Biochemist: Which surface does this minibinder cover on its target, the antibiotic biosynthesis monooxygenase from Paracoccaceae?

The target sequence is MADILHVIARIKAAPETLEELVASMRIMVAEVRQEPGCLRYDLTQSEDDPTVLVFVEEWASRADWDVHMAGDALARHSARTRPEMVREIEVHALGQIA

The starting binder is SREEEEIRGALERAERMEKFSAWIMFMYLVRALREMEDRRKAAPLLRELKRELEEHLRRYPDFPERLRERTREMLREVEEMLR

Predicted complex (target, then binder):
């Protein structure tokens, strides 16, 4: 039985380009949801700080997530945006323990 | 310039990141530096990014091999831009 991989990716966005970043992220979400092994790919936003964005993800396997990380959807997203739009990135690949 | 200053800031932030977080920032930085028109201003930033890419490969030998290969591709792109 393959173990589902859970991923949390927290992004702290630069406020002046937040809308542009989110617009690109919405495009990426639609593309990623079609990727093999993608079980969940949700873009969420902190209710306390709108510049905090969190992807909540589930993948059928670690291998599927590795393919996604090297994949075209993420590459196209990076091409639509600029590094100054992102102030912080925190990524955790997680196994379920409860 | 403002573009150079913003890219330098992003590179400095990436230097303090680890593993996947740093790796994602490297992707952004390689693209931004490729598109930077002033090649003289890009060169010192590319040299710093080259060091960070090399350090990431050394520091994380257990990082997923598919992504390590992508890191090597980014390193080759940076080296080509420095030529």
């Amino acid at each position: 039985m393959a173990d589902i991989l859970h991923v949390i990716a927290r992004i702290k966005a630069a406020p002046e380009t937040l809308e542009e970043l989110v617009a690109s992220m919405r495009i990426m979400v639609a593309e990623v949801r079609q990727e093999p092994g993608c079980l969940r790919y949700d873009l969420t936003q902190s209710e306390d700080d709108p510049t905090v964005l969190v992807f909540v993800e589930e993948w059928a396997s670690r291998a599927d997530w590795d393919v996604h990380m090297a994949g075209d959807a993420l590459a196209r997203h990076s091409a639509r945006t600029r590094p100054e739009m992102v102030r912080e990135i925190e990524v955790h690949a997680l196994g379920q323990i409860a | 310039s403002r573009e150079e200053e913003e890219i330098r800031g992003a590179l400095e932030r990436a230097e303090r990141m680890e593993k996947f977080s740093a790796w994602i920032m490297f992707m952004y930085l390689v693209r931004a530096l490729r598109e930077m028109e002033d090649r003289r201003k890009a060169a010192p930033l590319l040299r710093e990014l080259k060091r960070e890419l090399e350090e990431h490969l050394r520091r994380y030998p257990d990082f997923p091999e598919r992504l390590r290969e992508r890191t090597r591709e980014m390193l080759r792109e940076v080296e080509e831009m420095l030529r």

Structural biologist: It covers a helical stretch around target M69 and A79, the region around P83, and a strand running from R87 to V91. The binder's second helix supplies most of the contacts. All structures and binding effects here are computed, not measured.

Biochemist: What's the verdict on the first round, F20Y+Y28M in the binder?

Structural biologist: Favourable: predicted binding improves greatly, making this the parent sequence. Y20 keeps the ring contacts with target W65, M69 and V91. M28 gives up tyrosine's hydrogen bond to target H77 but adds T81 to its neighbours S78, R82, P83 and V86. Flexible methionine may fit better there, though either mutation could be responsible.

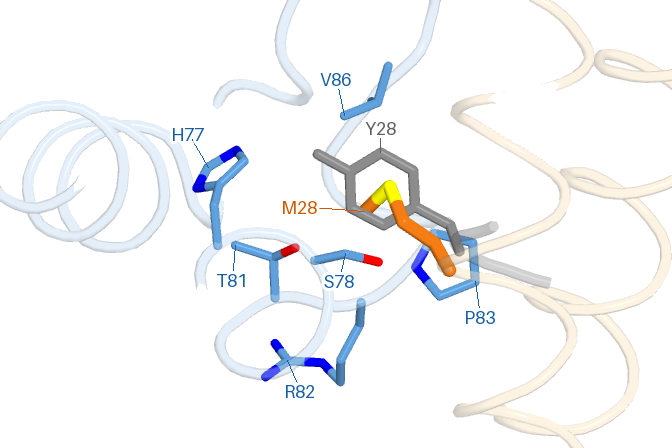
Y28M, with the old side chain gray, the new one orange, and target residues including H77, T81 and P83 blue. Only one of the repeated predictions is pictured each time, with dashes for its possible hydrogen bonds; some don't hold up in repeat predictions, and the text doesn't count them.

Biochemist: Does M25Q+R31K sacrifice binding strength?

Structural biologist: Yes, a great deal in the prediction. M25 rests against target P83, V86 and I89, which glutamine only grazes, while K31 preserves arginine's contacts with target A79. Binder A10, R13 and M17 also lose contacts. I suspect the polar glutamine suits that hydrophobic patch poorly.

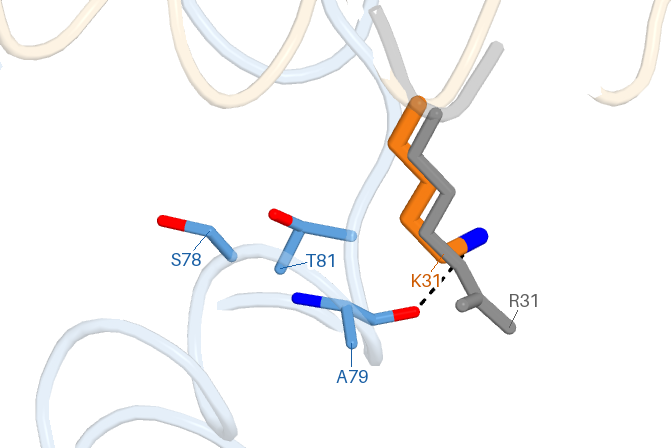
R31K beside target S78, A79 and T81.

Biochemist: What happens to binding in the L29I+L67W variant?

Structural biologist: It's predicted to drop sharply. Position 29 still meets target P83, but W67 trades target A70 for D66, and binder Y20 and R66 lose target M69 and V67, respectively. The bulky indole may be displacing its neighbours.

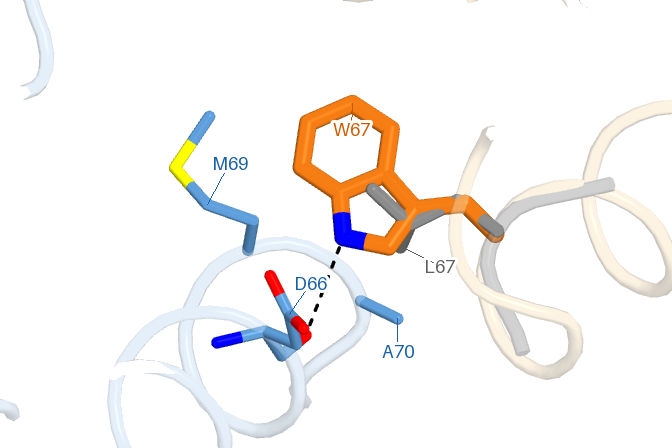
L67W near target D66, M69 and A70.

Biochemist: Say what R13I does to the interaction with the target.

Structural biologist: It loosens the modelled interaction. Arginine hydrogen-bonds to the target backbone at P83, V86 and R87. Isoleucine still touches R87, but its side chain has no hydrogen-bond donors, which probably explains the loss.

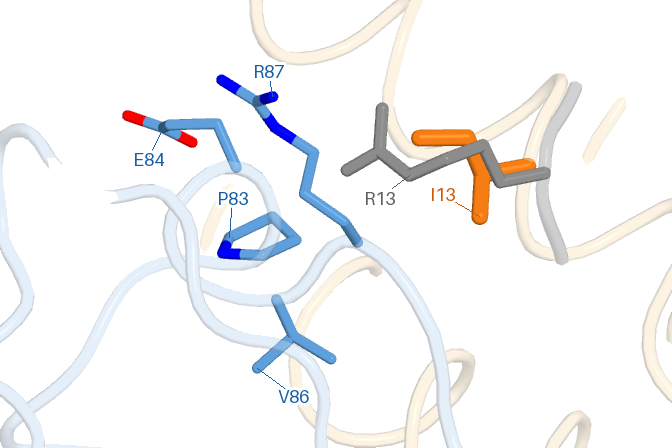
R13I with target P83, E84, V86 and R87.

Biochemist: Is S21G worth making?

Structural biologist: Probably, yes. A gain in binding is predicted, and it joins the parent sequence. Serine's hydrogen bonds to the target backbone at I89 and V91 disappear, but binder E18 now touches target E90 and V91 and bonds to the V91 backbone. Removing the side chain may let the adjacent binder loop settle against the strand.

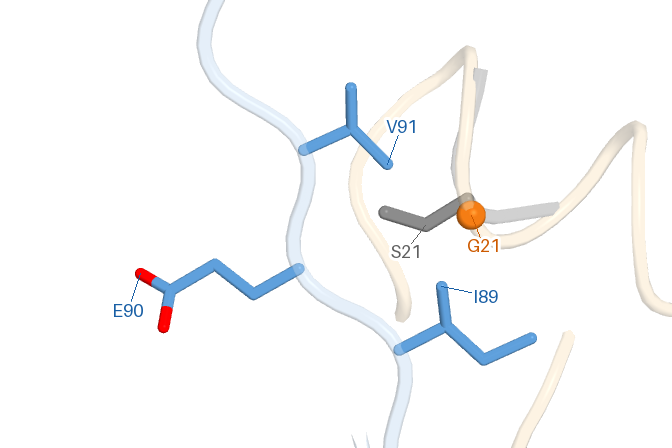
S21G beside target I89, E90 and V91.

Biochemist: What's the likely effect of I24F+A32M?

Structural biologist: A large loss in computed binding. F24 keeps target I89 but leaves M69 for L74, H77 and S78, while position 32 stays on target P83. Binder M25 and M28 both lose target V86. The larger side chains may unseat the helix, though their effects aren't separable.

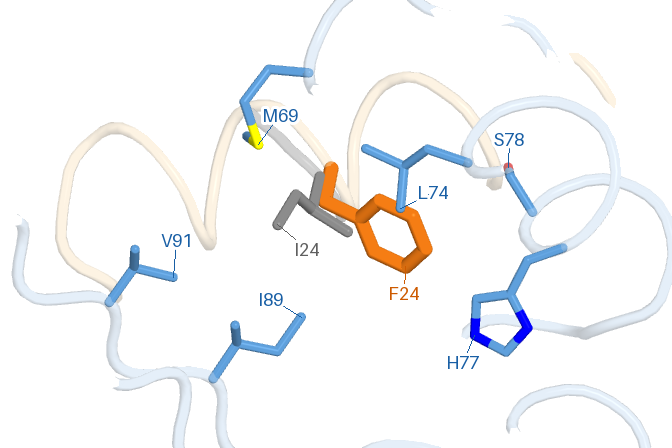
I24F among target M69, L74, H77, S78 and I89.

Biochemist: What's the verdict on W23F+R31D?

Structural biologist: Favourable: predicted binding improves, and both enter the parent sequence. The smaller F23 ring still reaches target M69. Where arginine leans on target A79, aspartate hydrogen-bonds to that residue's backbone and to S78. The binder backbone at M27 and M28 also bonds to target S78, suggesting that the pair lets the helix sit closer.

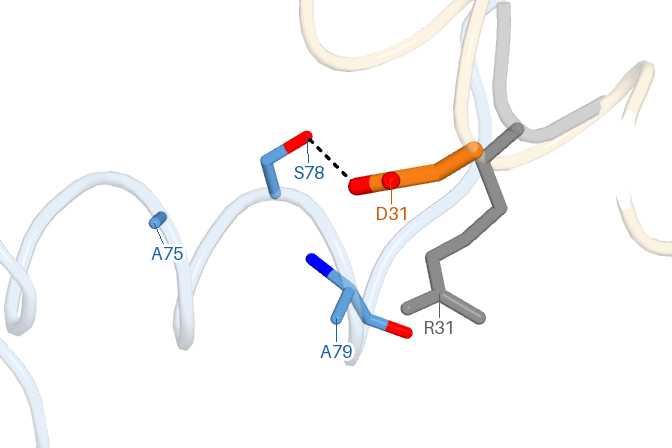
R31D with target A75, S78 and A79.

Biochemist: Does E6H sacrifice binding strength?

Structural biologist: No, predicted strength is preserved, and the parent sequence stays. Histidine touches target E84 as glutamate does, so removing a like charge brings no evident benefit.

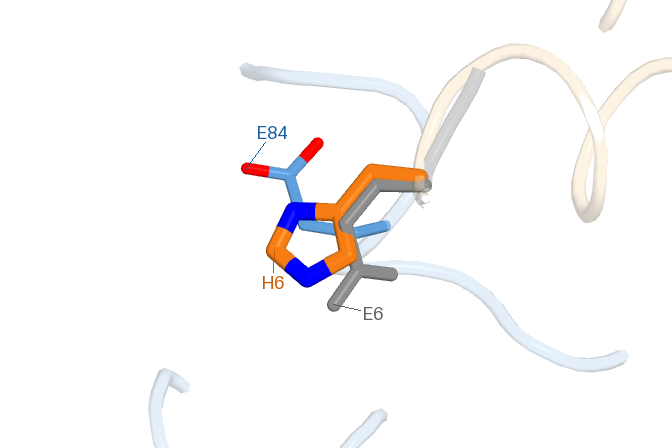
E6H next to target E84.

Biochemist: What happens to binding with E6A+E18N?

Structural biologist: It's expected to stay put, so neither is kept. Even alanine reaches target E84, and N18 retains the hydrogen bond to the target's V91 backbone while leaning towards E90.

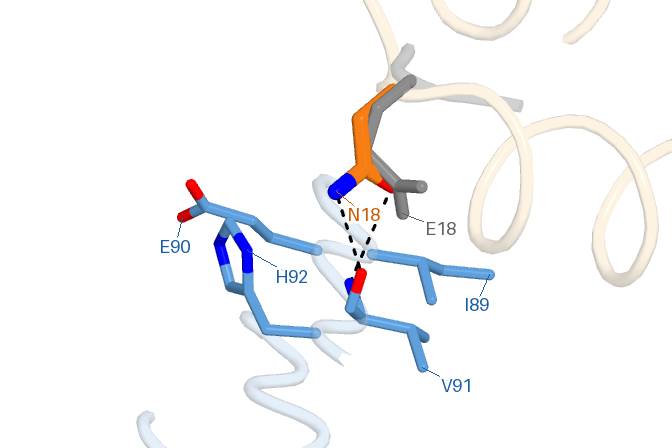
E18N along target I89, E90, V91 and H92.

Biochemist: Say what E6L+E18D does to the interaction.

Structural biologist: Nothing notable; the modelled interaction holds, and the parent sequence is unchanged. Leucine maintains the contact with target E84. Aspartate, though shorter than glutamate, still touches target V91 and bonds to its backbone.

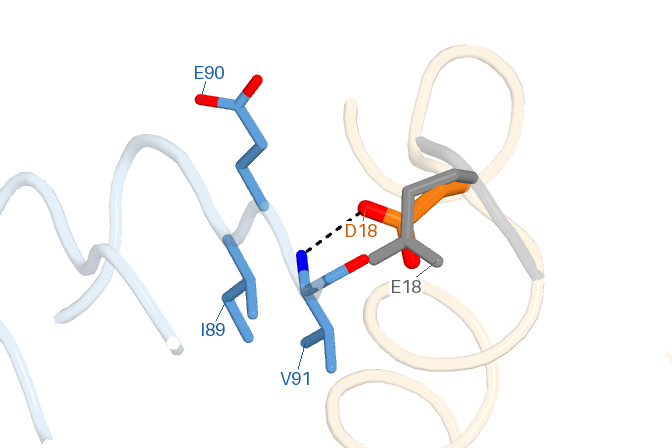
E18D beside target I89, E90 and V91.

Biochemist: Is E18N worth making by itself?

Structural biologist: Not for binding; no change is expected, and it isn't kept. Its side-chain contact again shifts from target V91 to E90, with the backbone hydrogen bond intact. Position 18 apparently needs no negative charge.

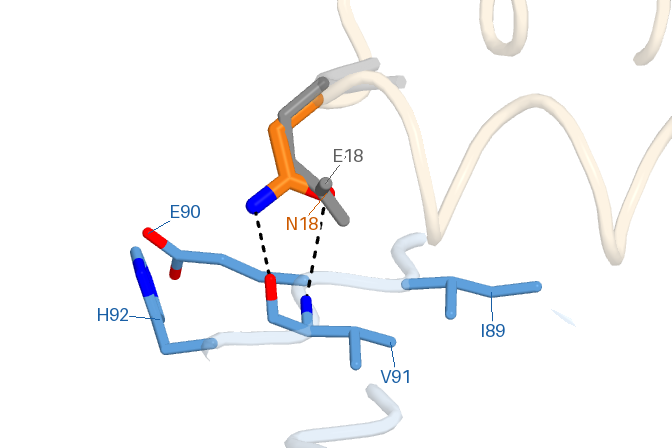
E18N with target I89 through H92.

Biochemist: What's the likely effect of A10K+L67R?

Structural biologist: A steep fall in predicted binding. K10 keeps target P83 and bonds to the V86 backbone, but binder R13 loses its hydrogen bonds to that stretch. R67 gains a salt bridge to target D66 and contact with W65 while leaving A70. Lysine may be displacing R13, and the new polar contacts apparently don't compensate.

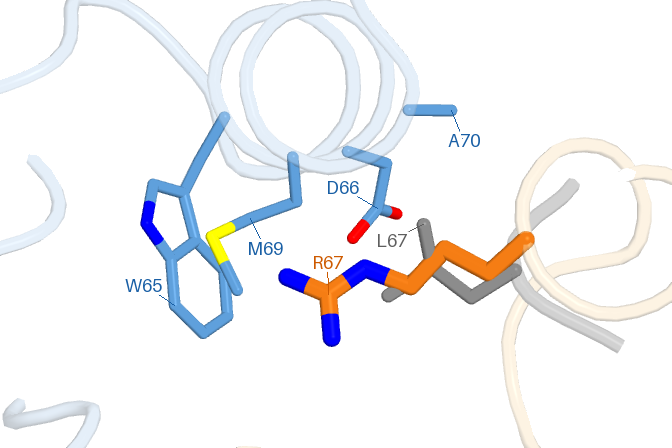
L67R among target W65, D66, M69 and A70.

Biochemist: What's the verdict on D31R+L67W?

Structural biologist: Unfavourable, with much weaker binding predicted. With arginine restored, target S78 loses its hydrogen bonds to position 31 and the binder backbone. W67 again leaves target A70, here for W65 and D66. Both mutations plausibly contribute.

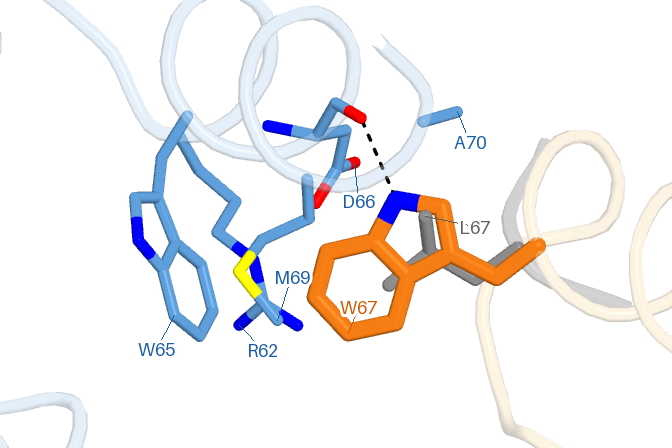
L67W with target R62, W65, D66, M69 and A70.

Biochemist: Does R13L+R66W sacrifice binding strength?

Structural biologist: Yes, computed strength declines. L13 touches target R87 without arginine's hydrogen bonds to the backbone, and W66 keeps target V67 but loses A70. The R13I round suggests that losing R13 could be enough to explain this.

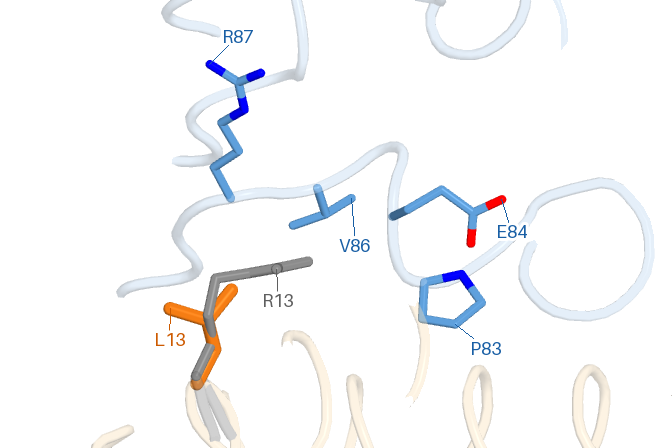
R13L near target P83, E84, V86 and R87.

Biochemist: What happens to binding with E18P+R70K?

Structural biologist: It's predicted to hold level, leaving the parent sequence as it is. K70 only brushes target A70, where arginine has no steady contact. Proline loses the hydrogen bond to target V91 and just skims I89. That bond therefore looks dispensable, and may not be what explains the S21G gain.

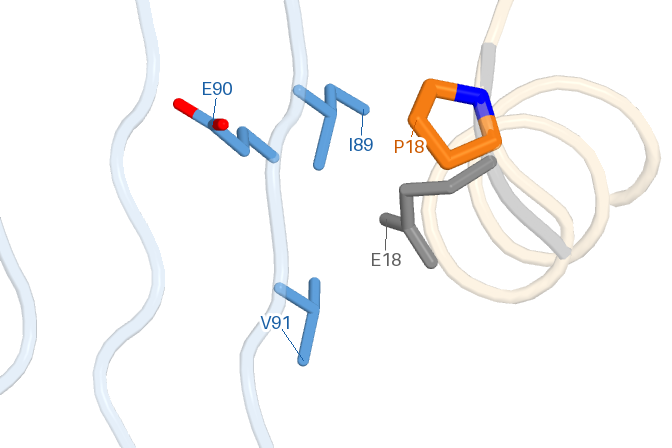
E18P beside target I89, E90 and V91.

Biochemist: Say what E6K+G21K does to the interaction.

Structural biologist: It loosens the modelled interaction severely. K6 loses steady contact with target E84 despite their opposite charges. K21 presses against target I89 and E90, while binder R13, M17 and E18 lose contacts along that strand. Since position 6 tolerates other mutations, crowding at 21 is the likelier cause.

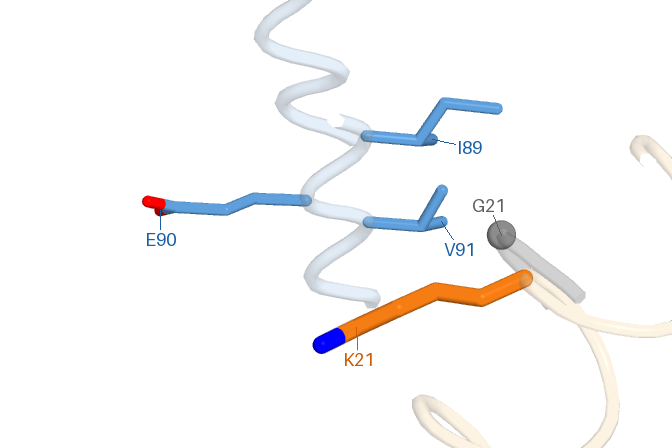
G21K with target I89, E90 and V91.

Biochemist: How about G21W+D31L? Worth it?

Structural biologist: Probably not; binding is predicted to fall a long way. W21 lies against target E88 and I89, while binder R13 and M17 lose contacts. L31 touches target S78 and A79 but can't replace aspartate's hydrogen bonds. Added bulk and lost polarity may both matter.

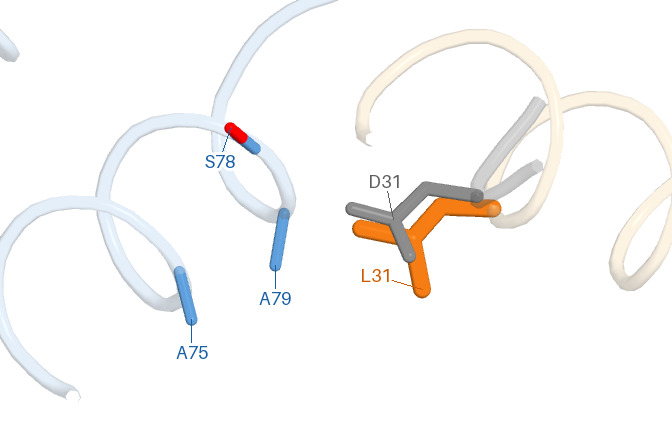
D31L near target A75, S78 and A79.

Biochemist: Which design ranks best overall?

Structural biologist: The one carrying F20Y+S21G+W23F+Y28M+R31D. Its predicted binding is far better than the starting binder's, and its interface is confidently modelled, with binder Y20 also hydrogen-bonding to target R62.

Its sequence is SREEEEIRGALERAERMEKYGAFIMFMMLVDALREMEDRRKAAPLLRELKRELEEHLRRYPDFPERLRERTREMLREVEEMLR

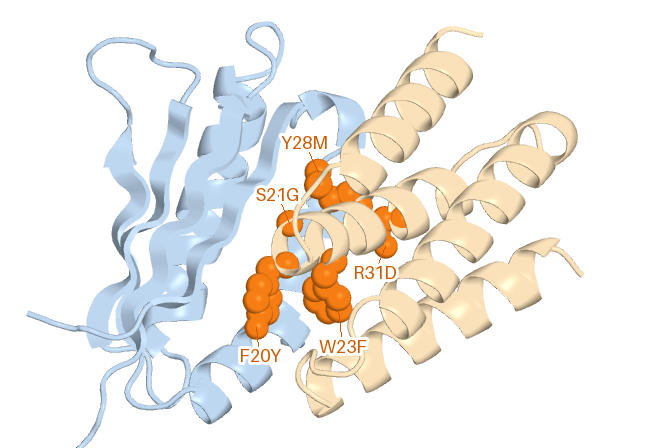
The whole final complex, with the target pale blue, the binder pale orange, and side chains that differ from the start as orange spheres.

Biochemist: So what does this target want from a binder?

Structural biologist: The predictions favour a closely fitted hydrophobic face. Binder Y20, F23, I24 and L67 gather around target M69, and the flexible binder M25 and M28 cover target P83 and V86. Polar groups flank that face: binder R13 donates hydrogen bonds to the target backbone, and the short binder D31 meets target S78. Glycine is favoured at binder position 21, against the strand. Only R13 and G21 are supported by single mutations; the other preferences are inferred from pairs.

Binder positions 6 and 18 tolerate varied side chains. The predictions argue against replacing R13 with a hydrophobic residue, and the paired rounds warn against bulk at 21 or 24, glutamine at 25, lysine at 10, and tryptophan or arginine at 67. A larger side chain's new contacts often come at the expense of its neighbours' existing ones.